# An antibody Fv against a GNAT family acetyltransferase

Our target is a GNAT family acetyltransferase from Bacillota: MKKLLDTCLAHFKLRFAEIEDVSLILSFIKELADYEKMLSEVVATEEDLRRSLFEQKTAEVIIGEYKNEPIAFALFFHNFSTFLGRPGIYLEDLYVKPEMRGKGMGKIILSYMAKLAIDRKCGRLE

We start from this antibody Fv: VH: QVQLQESGPGLVKPSQTLSLTCSFSGFSLSDERDDIGWIRQPSGKGLEWLAHIKSDGTANYNPSLKSRLTISKDTSKNQVSLKITSVTAADTAVYFCARLEHLPDYFESWGQGTLVTVSS VL: DIQMTQSTSSLSASVGDRVTITCRASQSIDGLLNWYQQKPGKAVKLLIYWADKLESGVPSRFSGSGSGTDYTLTISSLQQEDFATYFCQQSLDLPFTFGQGTKLEIK

In silico complex, binder last:
Amino acid sequence: MKKLLDTCLAHFKLRFAEIEDVSLILSFIKELADYEKMLSEVVATEEDLRRSLFEQKTAEVIIGEYKNEPIAFALFFHNFSTFLGRPGIYLEDLYVKPEMRGKGMGKIILSYMAKLAIDRKCGRLE
Amino acid sequence: QVQLQESGPGLVKPSQTLSLTCSFSGFSLSDERDDIGWIRQPSGKGLEWLAHIKSDGTANYNPSLKSRLTISKDTSKNQVSLKITSVTAADTAVYFCARLEHLPDYFESWGQGTLVTVSS
Amino acid sequence: DIQMTQSTSSLSASVGDRVTITCRASQSIDGLLNWYQQKPGKAVKLLIYWADKLESGVPSRFSGSGSGTDYTLTISSLQQEDFATYFCQQSLDLPFTFGQGTKLEIK
Repeated sequence: MKKLLDTCLAHFKLRFAEIEDVSLILSFIKELADYEKMLSEVVATEEDLRRSLFEQKTAEVIIGEYKNEPIAFALFFHNFSTFLGRPGIYLEDLYVKPEMRGKGMGKIILSYMAKLAIDRKCGRLE
Repeated sequence: QVQLQESGPGLVKPSQTLSLTCSFSGFSLSDERDDIGWIRQPSGKGLEWLAHIKSDGTANYNPSLKSRLTISKDTSKNQVSLKITSVTAADTAVYFCARLEHLPDYFESWGQGTLVTVSS
Repeated sequence: DIQMTQSTSSLSASVGDRVTITCRASQSIDGLLNWYQQKPGKAVKLLIYWADKLESGVPSRFSGSGSGTDYTLTISSLQQEDFATYFCQQSLDLPFTFGQGTKLEIK
């Protein structure tokens, strides 16, 4: 059950992650940490992610697919701005596989995040 | 080291079936990112994509020739075969096989090509 | 089908020249364009994929650029071994289609 959202880049689509994506999300987190030379600091397990993302829903994940293959992800959560009196969106992680970079995929994901913030009546996107 | 080599009959009579084999090394068709395609070039002319076959056995064909083409693989021999039925002089060309990369699609490694002449 | 046009079929140049080869698609192909080099008796060689990405092992004097329908291959300082025929190819949709080729000849 996947609602794929078209983007302005041919073959590149976005979707929200589902509970079946837990292994994929963990693999993306490890790839990002490895790139930053922090892989040994990743202590999260699939069970941790299943609980926090899909049971407790403390954060959300968007997956970017190119020709139906997952190659990017963004993890974000809602925060709150007391001065605006409105929720915000905080982007914790944004990752595109190295071989897929240089084609604006990161910007496309950020543009969607901005649209999502507007649609959810958020006052800021960080 | 990726290597591809085509083999074929050299000469084929009109109305017969042309059979080509691509033998390769340095990668495996069981690798989910490696497809094999066939491209041809008539003398002094441009390149024409014919078909490719994916690791899962799915085949794609050029619609202009689809009814005459069959592509198949033999993973145990690291070979891909192409058959073209009912050949005419228009099928005279150098035939190349090439490894097709996904994400995005491009023909990363090519064979030397083999000339096939259709003549009565 | 997406038609690929290389308007120049033959081009003469000298070693050391900067050379530009152009390719036009019949519709926008969103940067999904590859460049190949062909020499007689040799395997075709990939130079550039996805409009501007240089294949491993290809000299840095080769570069690609373009967007939408218009793309270019540039050789910044032509070398003796660069005399060959160059083809563009779109990979947006099947059937994959190639330009007619541009033959680069020694002056």

Numbering runs sequentially along each chain. Antibody residues carry the label VH or VL, and unlabelled residues belong to the target.

The site has three parts: a loop bearing Leu9, Ala10 and His11; strand residues Tyr66 and Glu69, with Lys67 in the loop between them; and helical Glu99 and Met100, leading into a loop through Lys103. Every structure and binding outcome here comes from computation, and none is measured.

## The contacts around Tyr66 and His11

We begin with VH D105A, VL L32Y and VL D52G. VH Asp105 and VL Asp52 form salt bridges with Lys67 and Lys103 respectively, while VL Leu32 grazes Ala10, His11 and Tyr66. Judged against the parent, meaning the best design so far, the trio confers greatly diminished predicted binding. No reliable pose emerges. Losing both bridges may matter, but we cannot separate the replacements.

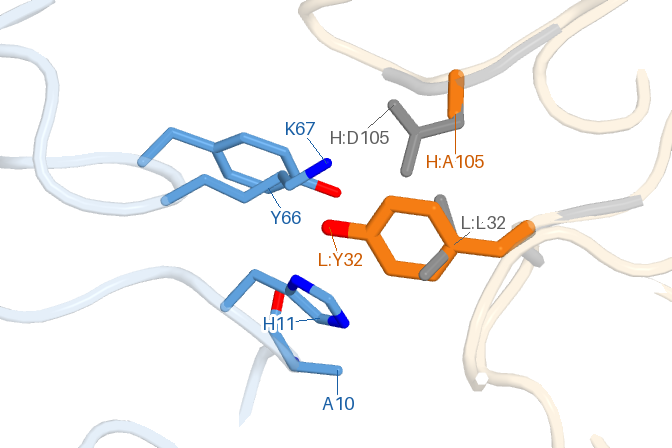
VL L32Y and VH D105A are laid onto the parent's pose, with old side chains gray, new ones orange, and target Ala10, His11, Tyr66 and Lys67 blue. Only one of the repeated predictions is pictured each time, with dashes for its possible hydrogen bonds; only those that persist from model to model count as bonds in the text.

Next come VH L103Y and VL L92H. VH Leu103, in CDR-H3, rests against Tyr66, Lys67, Glu69 and Met100, and the backbone of VL Leu92, in CDR-L3, hydrogen-bonds to His11. We examine predicted binding and find a large loss. The pose is too uncertain to tell us why.

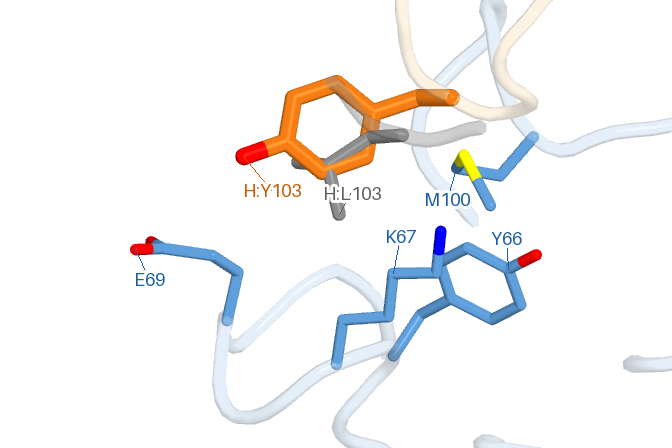
VH L103Y appears with Tyr66, Lys67, Glu69 and Met100.

Now pair VH L103F, at that same leucine, with VL W50Q. In CDR-L2, VL Trp50 lies against Tyr66, Met100, Lys103 and Met105, and its backbone hydrogen-bonds to Lys103. This design is expected to bind far worse. Its placement is unresolved, perhaps partly because glutamine lacks the broad indole face.

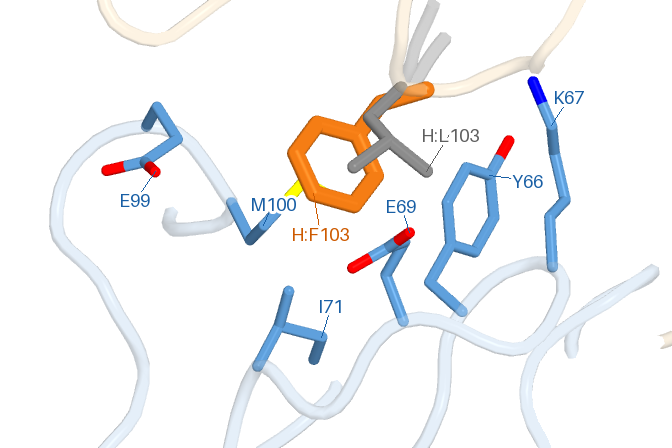
VH L103F is shown among Tyr66, Lys67, Glu69, Ile71, Glu99 and Met100.

What about VL L92F alone, at the backbone contact with His11? Against the parent, it confers sharply diminished modelled binding. No dependable contacts remain to inspect, though the larger ring seems poorly tolerated in this setting.

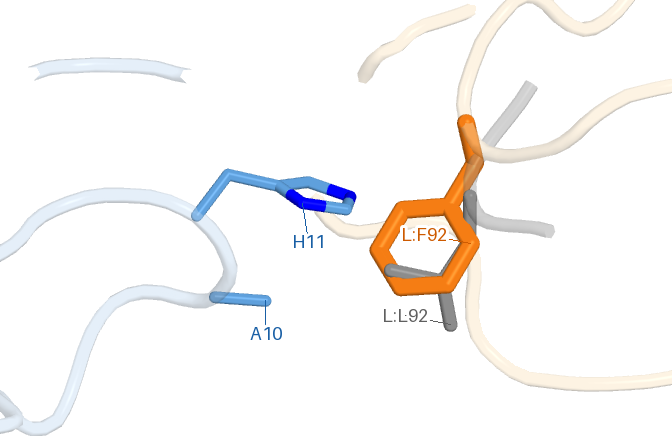
VL L92F appears beside Ala10 and His11.

VL W50D and VL D52W exchange the tryptophan on Met100 and the aspartate paired with Lys103. For computed binding, the result is a heavy loss. There is no convincing pose, which suggests that keeping the loop's composition cannot substitute for keeping its arrangement.

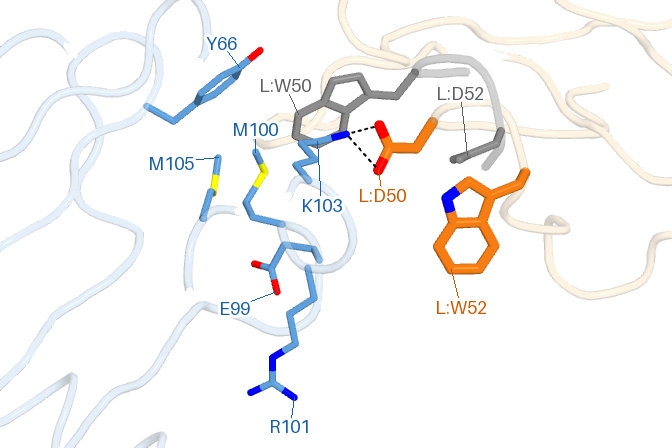
VL W50D and VL D52W are drawn with Tyr66, Glu99, Met100, Arg101, Lys103 and Met105.

VH L103W revisits the leucine on Tyr66, alongside VL D30I and VL K53H. VL Asp30 touches Leu9 and Ala10 and hydrogen-bonds to the Ala10 backbone, while VL Lys53 bonds to the Arg101 backbone. The design binds far worse, by prediction. Without a trustworthy pose, added bulk and lost hydrogen bonds both remain suspects.

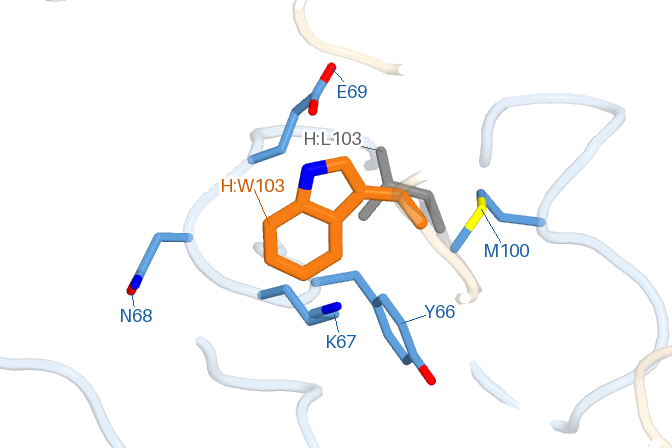
VH L103W is overlaid on the parent's pose near Tyr66, Lys67, Asn68, Glu69 and Met100.

VH P104W replaces a proline that brushes Tyr66, while VL W50D removes the ring on Tyr66 and Met100. Judged against the parent, they confer much weaker predicted binding. The complex is again uncertain. Every design lacking VL Trp50 has suffered, although none isolates it.

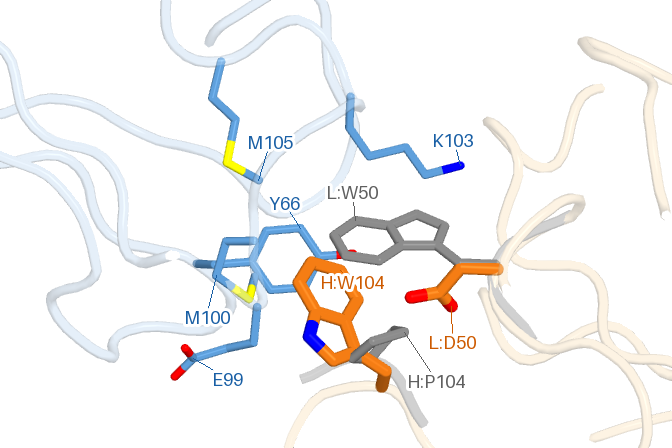
VL W50D and VH P104W sit on the parent's pose with Tyr66, Glu99, Met100, Lys103 and Met105.

## The loops facing Lys67

Still working from the starting design, consider VL L32E, at the CDR-L1 leucine that only skims Ala10, His11 and Tyr66. We examine predicted binding and find a gain, so this becomes the parent.

VL Glu32 rests on Tyr66, hydrogen-bonds to it and forms a salt bridge with Lys67. A carboxylate plausibly suits that hydroxyl and amine as leucine cannot. The pose also shifts: VH Pro104 meets Glu99 and Met100, and the VL Asp30 backbone takes over from that of VL Trp50 in bonding to Lys103.

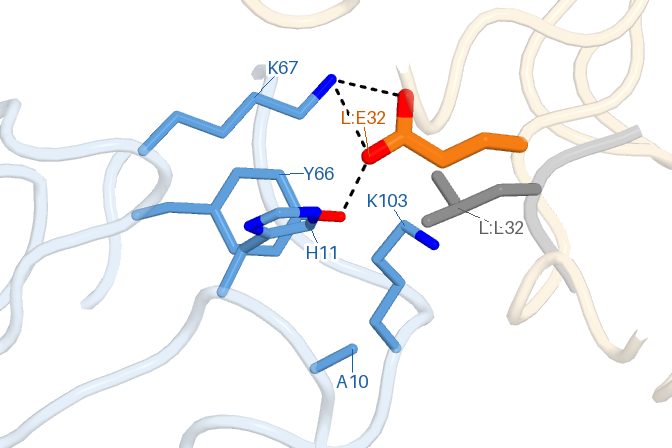
VL L32E is shown with Ala10, His11, Tyr66, Lys67 and Lys103.

VH L103I reshapes the leucine touching Tyr66, Lys67, Glu69 and Met100. This design is expected to bind worse. Isoleucine keeps the other neighbours but loses Lys67, perhaps because branching nearer the backbone fits less well.

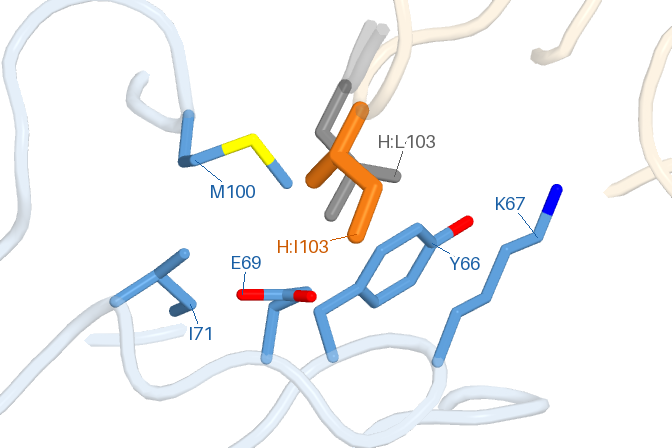
VH L103I appears among Tyr66, Lys67, Glu69, Ile71 and Met100.

VL L92H replaces a leucine that now leans on His11 and bonds through its backbone to Lys67. Against the parent, it confers diminished modelled binding. Histidine preserves both contacts, and VL Glu32 gains a bridge to Lys103. The cost may lie elsewhere, since VH Asp105 loses its Lys67 bridge and VL Asp30 leaves Leu9.

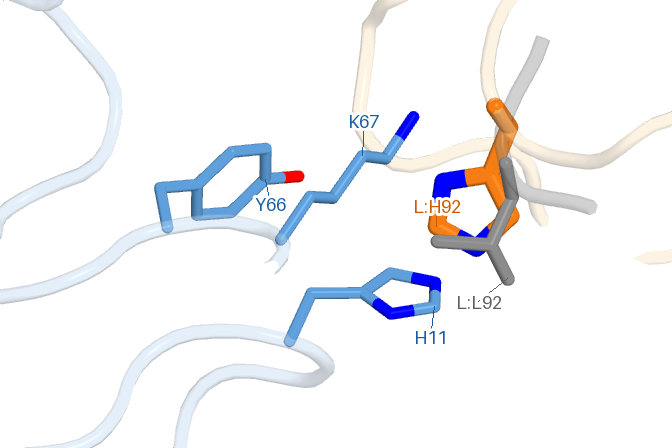
VL L92H is drawn with His11, Tyr66 and Lys67.

VH L103K and VL G31E put charges at the leucine beside Lys67 and Glu69 and at a glycine just reaching Lys103. For computed binding, the result is a large loss. No pose is credible. Lysine could pair with Glu69, but might be repelled by Lys67, and losing glycine could strain CDR-L1.

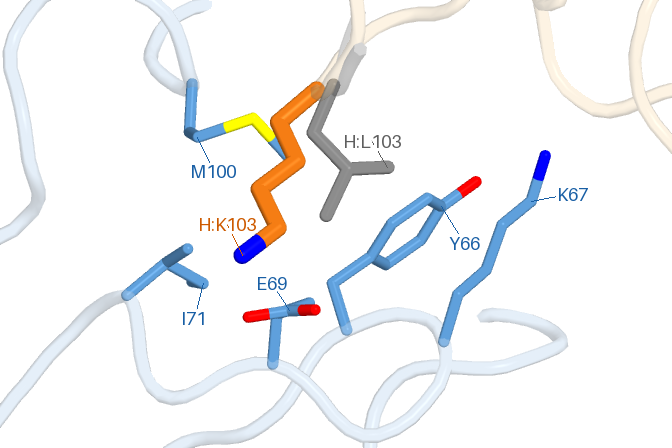
VH L103K is laid onto the parent's pose among Tyr66, Lys67, Glu69, Ile71 and Met100.

VL E32Y exchanges the glutamate engaging Tyr66 and Lys67 for an aromatic ring. The design binds far worse, by prediction. Tyrosine contacts Ala10, His11 and Tyr66 and bonds to the Ala10 backbone, while VH Pro104 leaves the helix. Extra packing apparently cannot repay the glutamate's lost salt bridge and hydrogen bond.

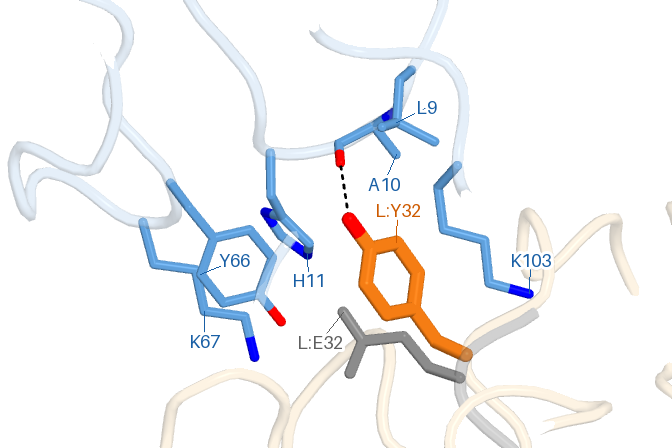
VL E32Y appears with Leu9, Ala10, His11, Tyr66, Lys67 and Lys103.

## CDR-L3 and CDR-H3, from His11 to Glu99

VL D93Y replaces an aspartate hydrogen-bonded to His11. Judged against the parent, it confers greatly diminished predicted binding. We get no reliable structure, but a short carboxylate probably partners the imidazole better than a bulky phenol does.

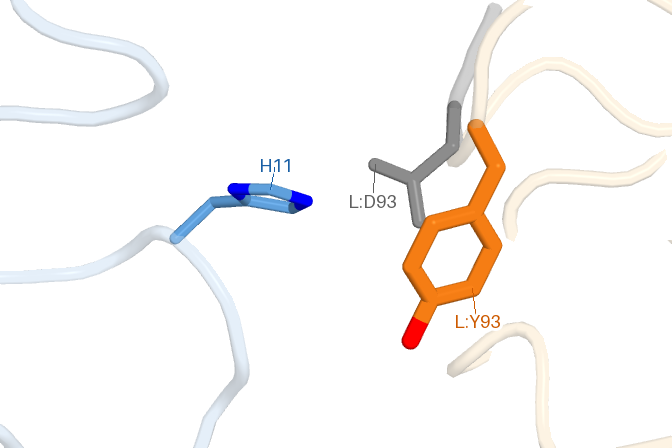
VL D93Y is overlaid on the parent's pose beside His11.

Now take VH P104Q with VL L92F. The proline lies against Glu99 and Met100, and the leucine contacts His11 and Lys67. We examine modelled binding and find a gain, so both carry forward.

Glutamine rests on Glu99 and hydrogen-bonds to its backbone, which proline's side chain cannot do. Phenylalanine sits against His11, with backbone bonds to His11 and Lys67. VH Lys54 gains a bridge to Glu69 as VH Asp105 loses its own to Lys67. Remember that VL L92F alone fared badly in the starting design. Its effect may depend on context, or glutamine may outweigh its cost.

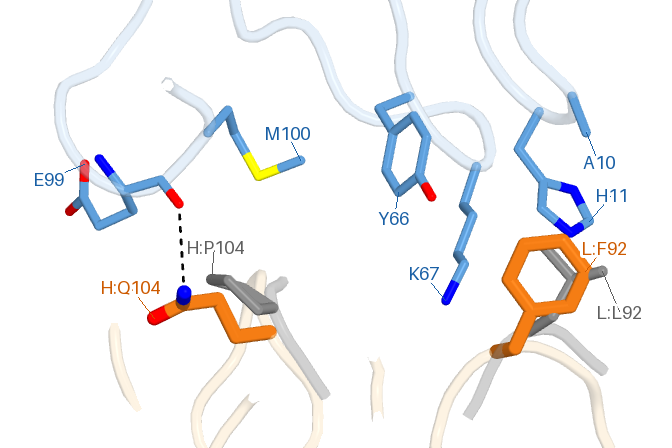
VL L92F and VH P104Q are shown with Ala10, His11, Tyr66, Lys67, Glu99 and Met100.

Consider VH S30T, VH E101L and VL S91G. Neither VH residue touches the target consistently, while the VL Ser91 backbone bonds to Lys67. This design is expected to bind better, and all three replacements stay.

Glycine keeps that bond, and the new VH residues still make no lasting contact. Elsewhere, VH Asp105 regains Lys67, the VH Leu103 backbone bonds to it too, and VL Asp30 bonds to the Ala10 backbone, although the VH Lys54 bridge goes. The benefit looks indirect, perhaps through loop shape, and no single replacement can claim it.

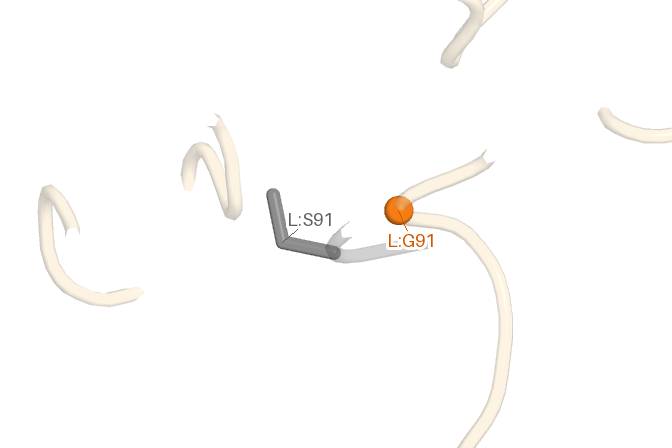
VL S91G appears with no target residue near enough to draw.

## The whole interface

That design is our overall best, with a confidently modelled interface and far better predicted binding than the start. It carries VH S30T, E101L and P104Q, plus VL L32E, S91G and L92F.

Here is its sequence: VH: QVQLQESGPGLVKPSQTLSLTCSFSGFSLTDERDDIGWIRQPSGKGLEWLAHIKSDGTANYNPSLKSRLTISKDTSKNQVSLKITSVTAADTAVYFCARLLHLQDYFESWGQGTLVTVSS VL: DIQMTQSTSSLSASVGDRVTITCRASQSIDGELNWYQQKPGKAVKLLIYWADKLESGVPSRFSGSGSGTDYTLTISSLQQEDFATYFCQQGFDLPFTFGQGTKLEIK

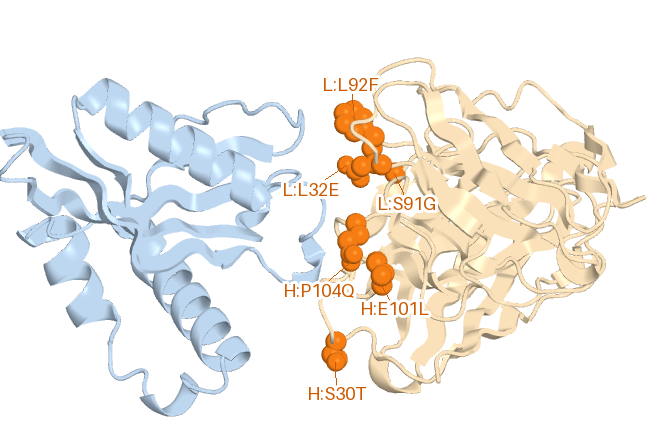
The whole complex shows the target in pale blue, the binder in pale orange, and side chains changed from the start as orange spheres.

So what does this target want? The predictions favor carboxylates around Lys67, at VH Asp105 and especially VL Glu32, which also bonds to Tyr66. Backbone bonds from VL Gly91 and VH Leu103 complete that cluster.

To either side, they favor hydrogen-bonding side chains: VL Asp93 at His11 and, less directly tested, VL Asp30 at Ala10 and VH Gln104 at Glu99. Packing comes from VH Leu103 on Glu69, VL Trp50 on Met100 and Lys103, and, in this context, VL Phe92 on Ala10 and His11.

They disfavor tyrosine at VL 32 or VL 93, histidine at VL 92 and isoleucine at VH 103. Aromatics or lysine at VH 103, and removal of VL Trp50, also look risky, though we have seen those only alongside other replacements.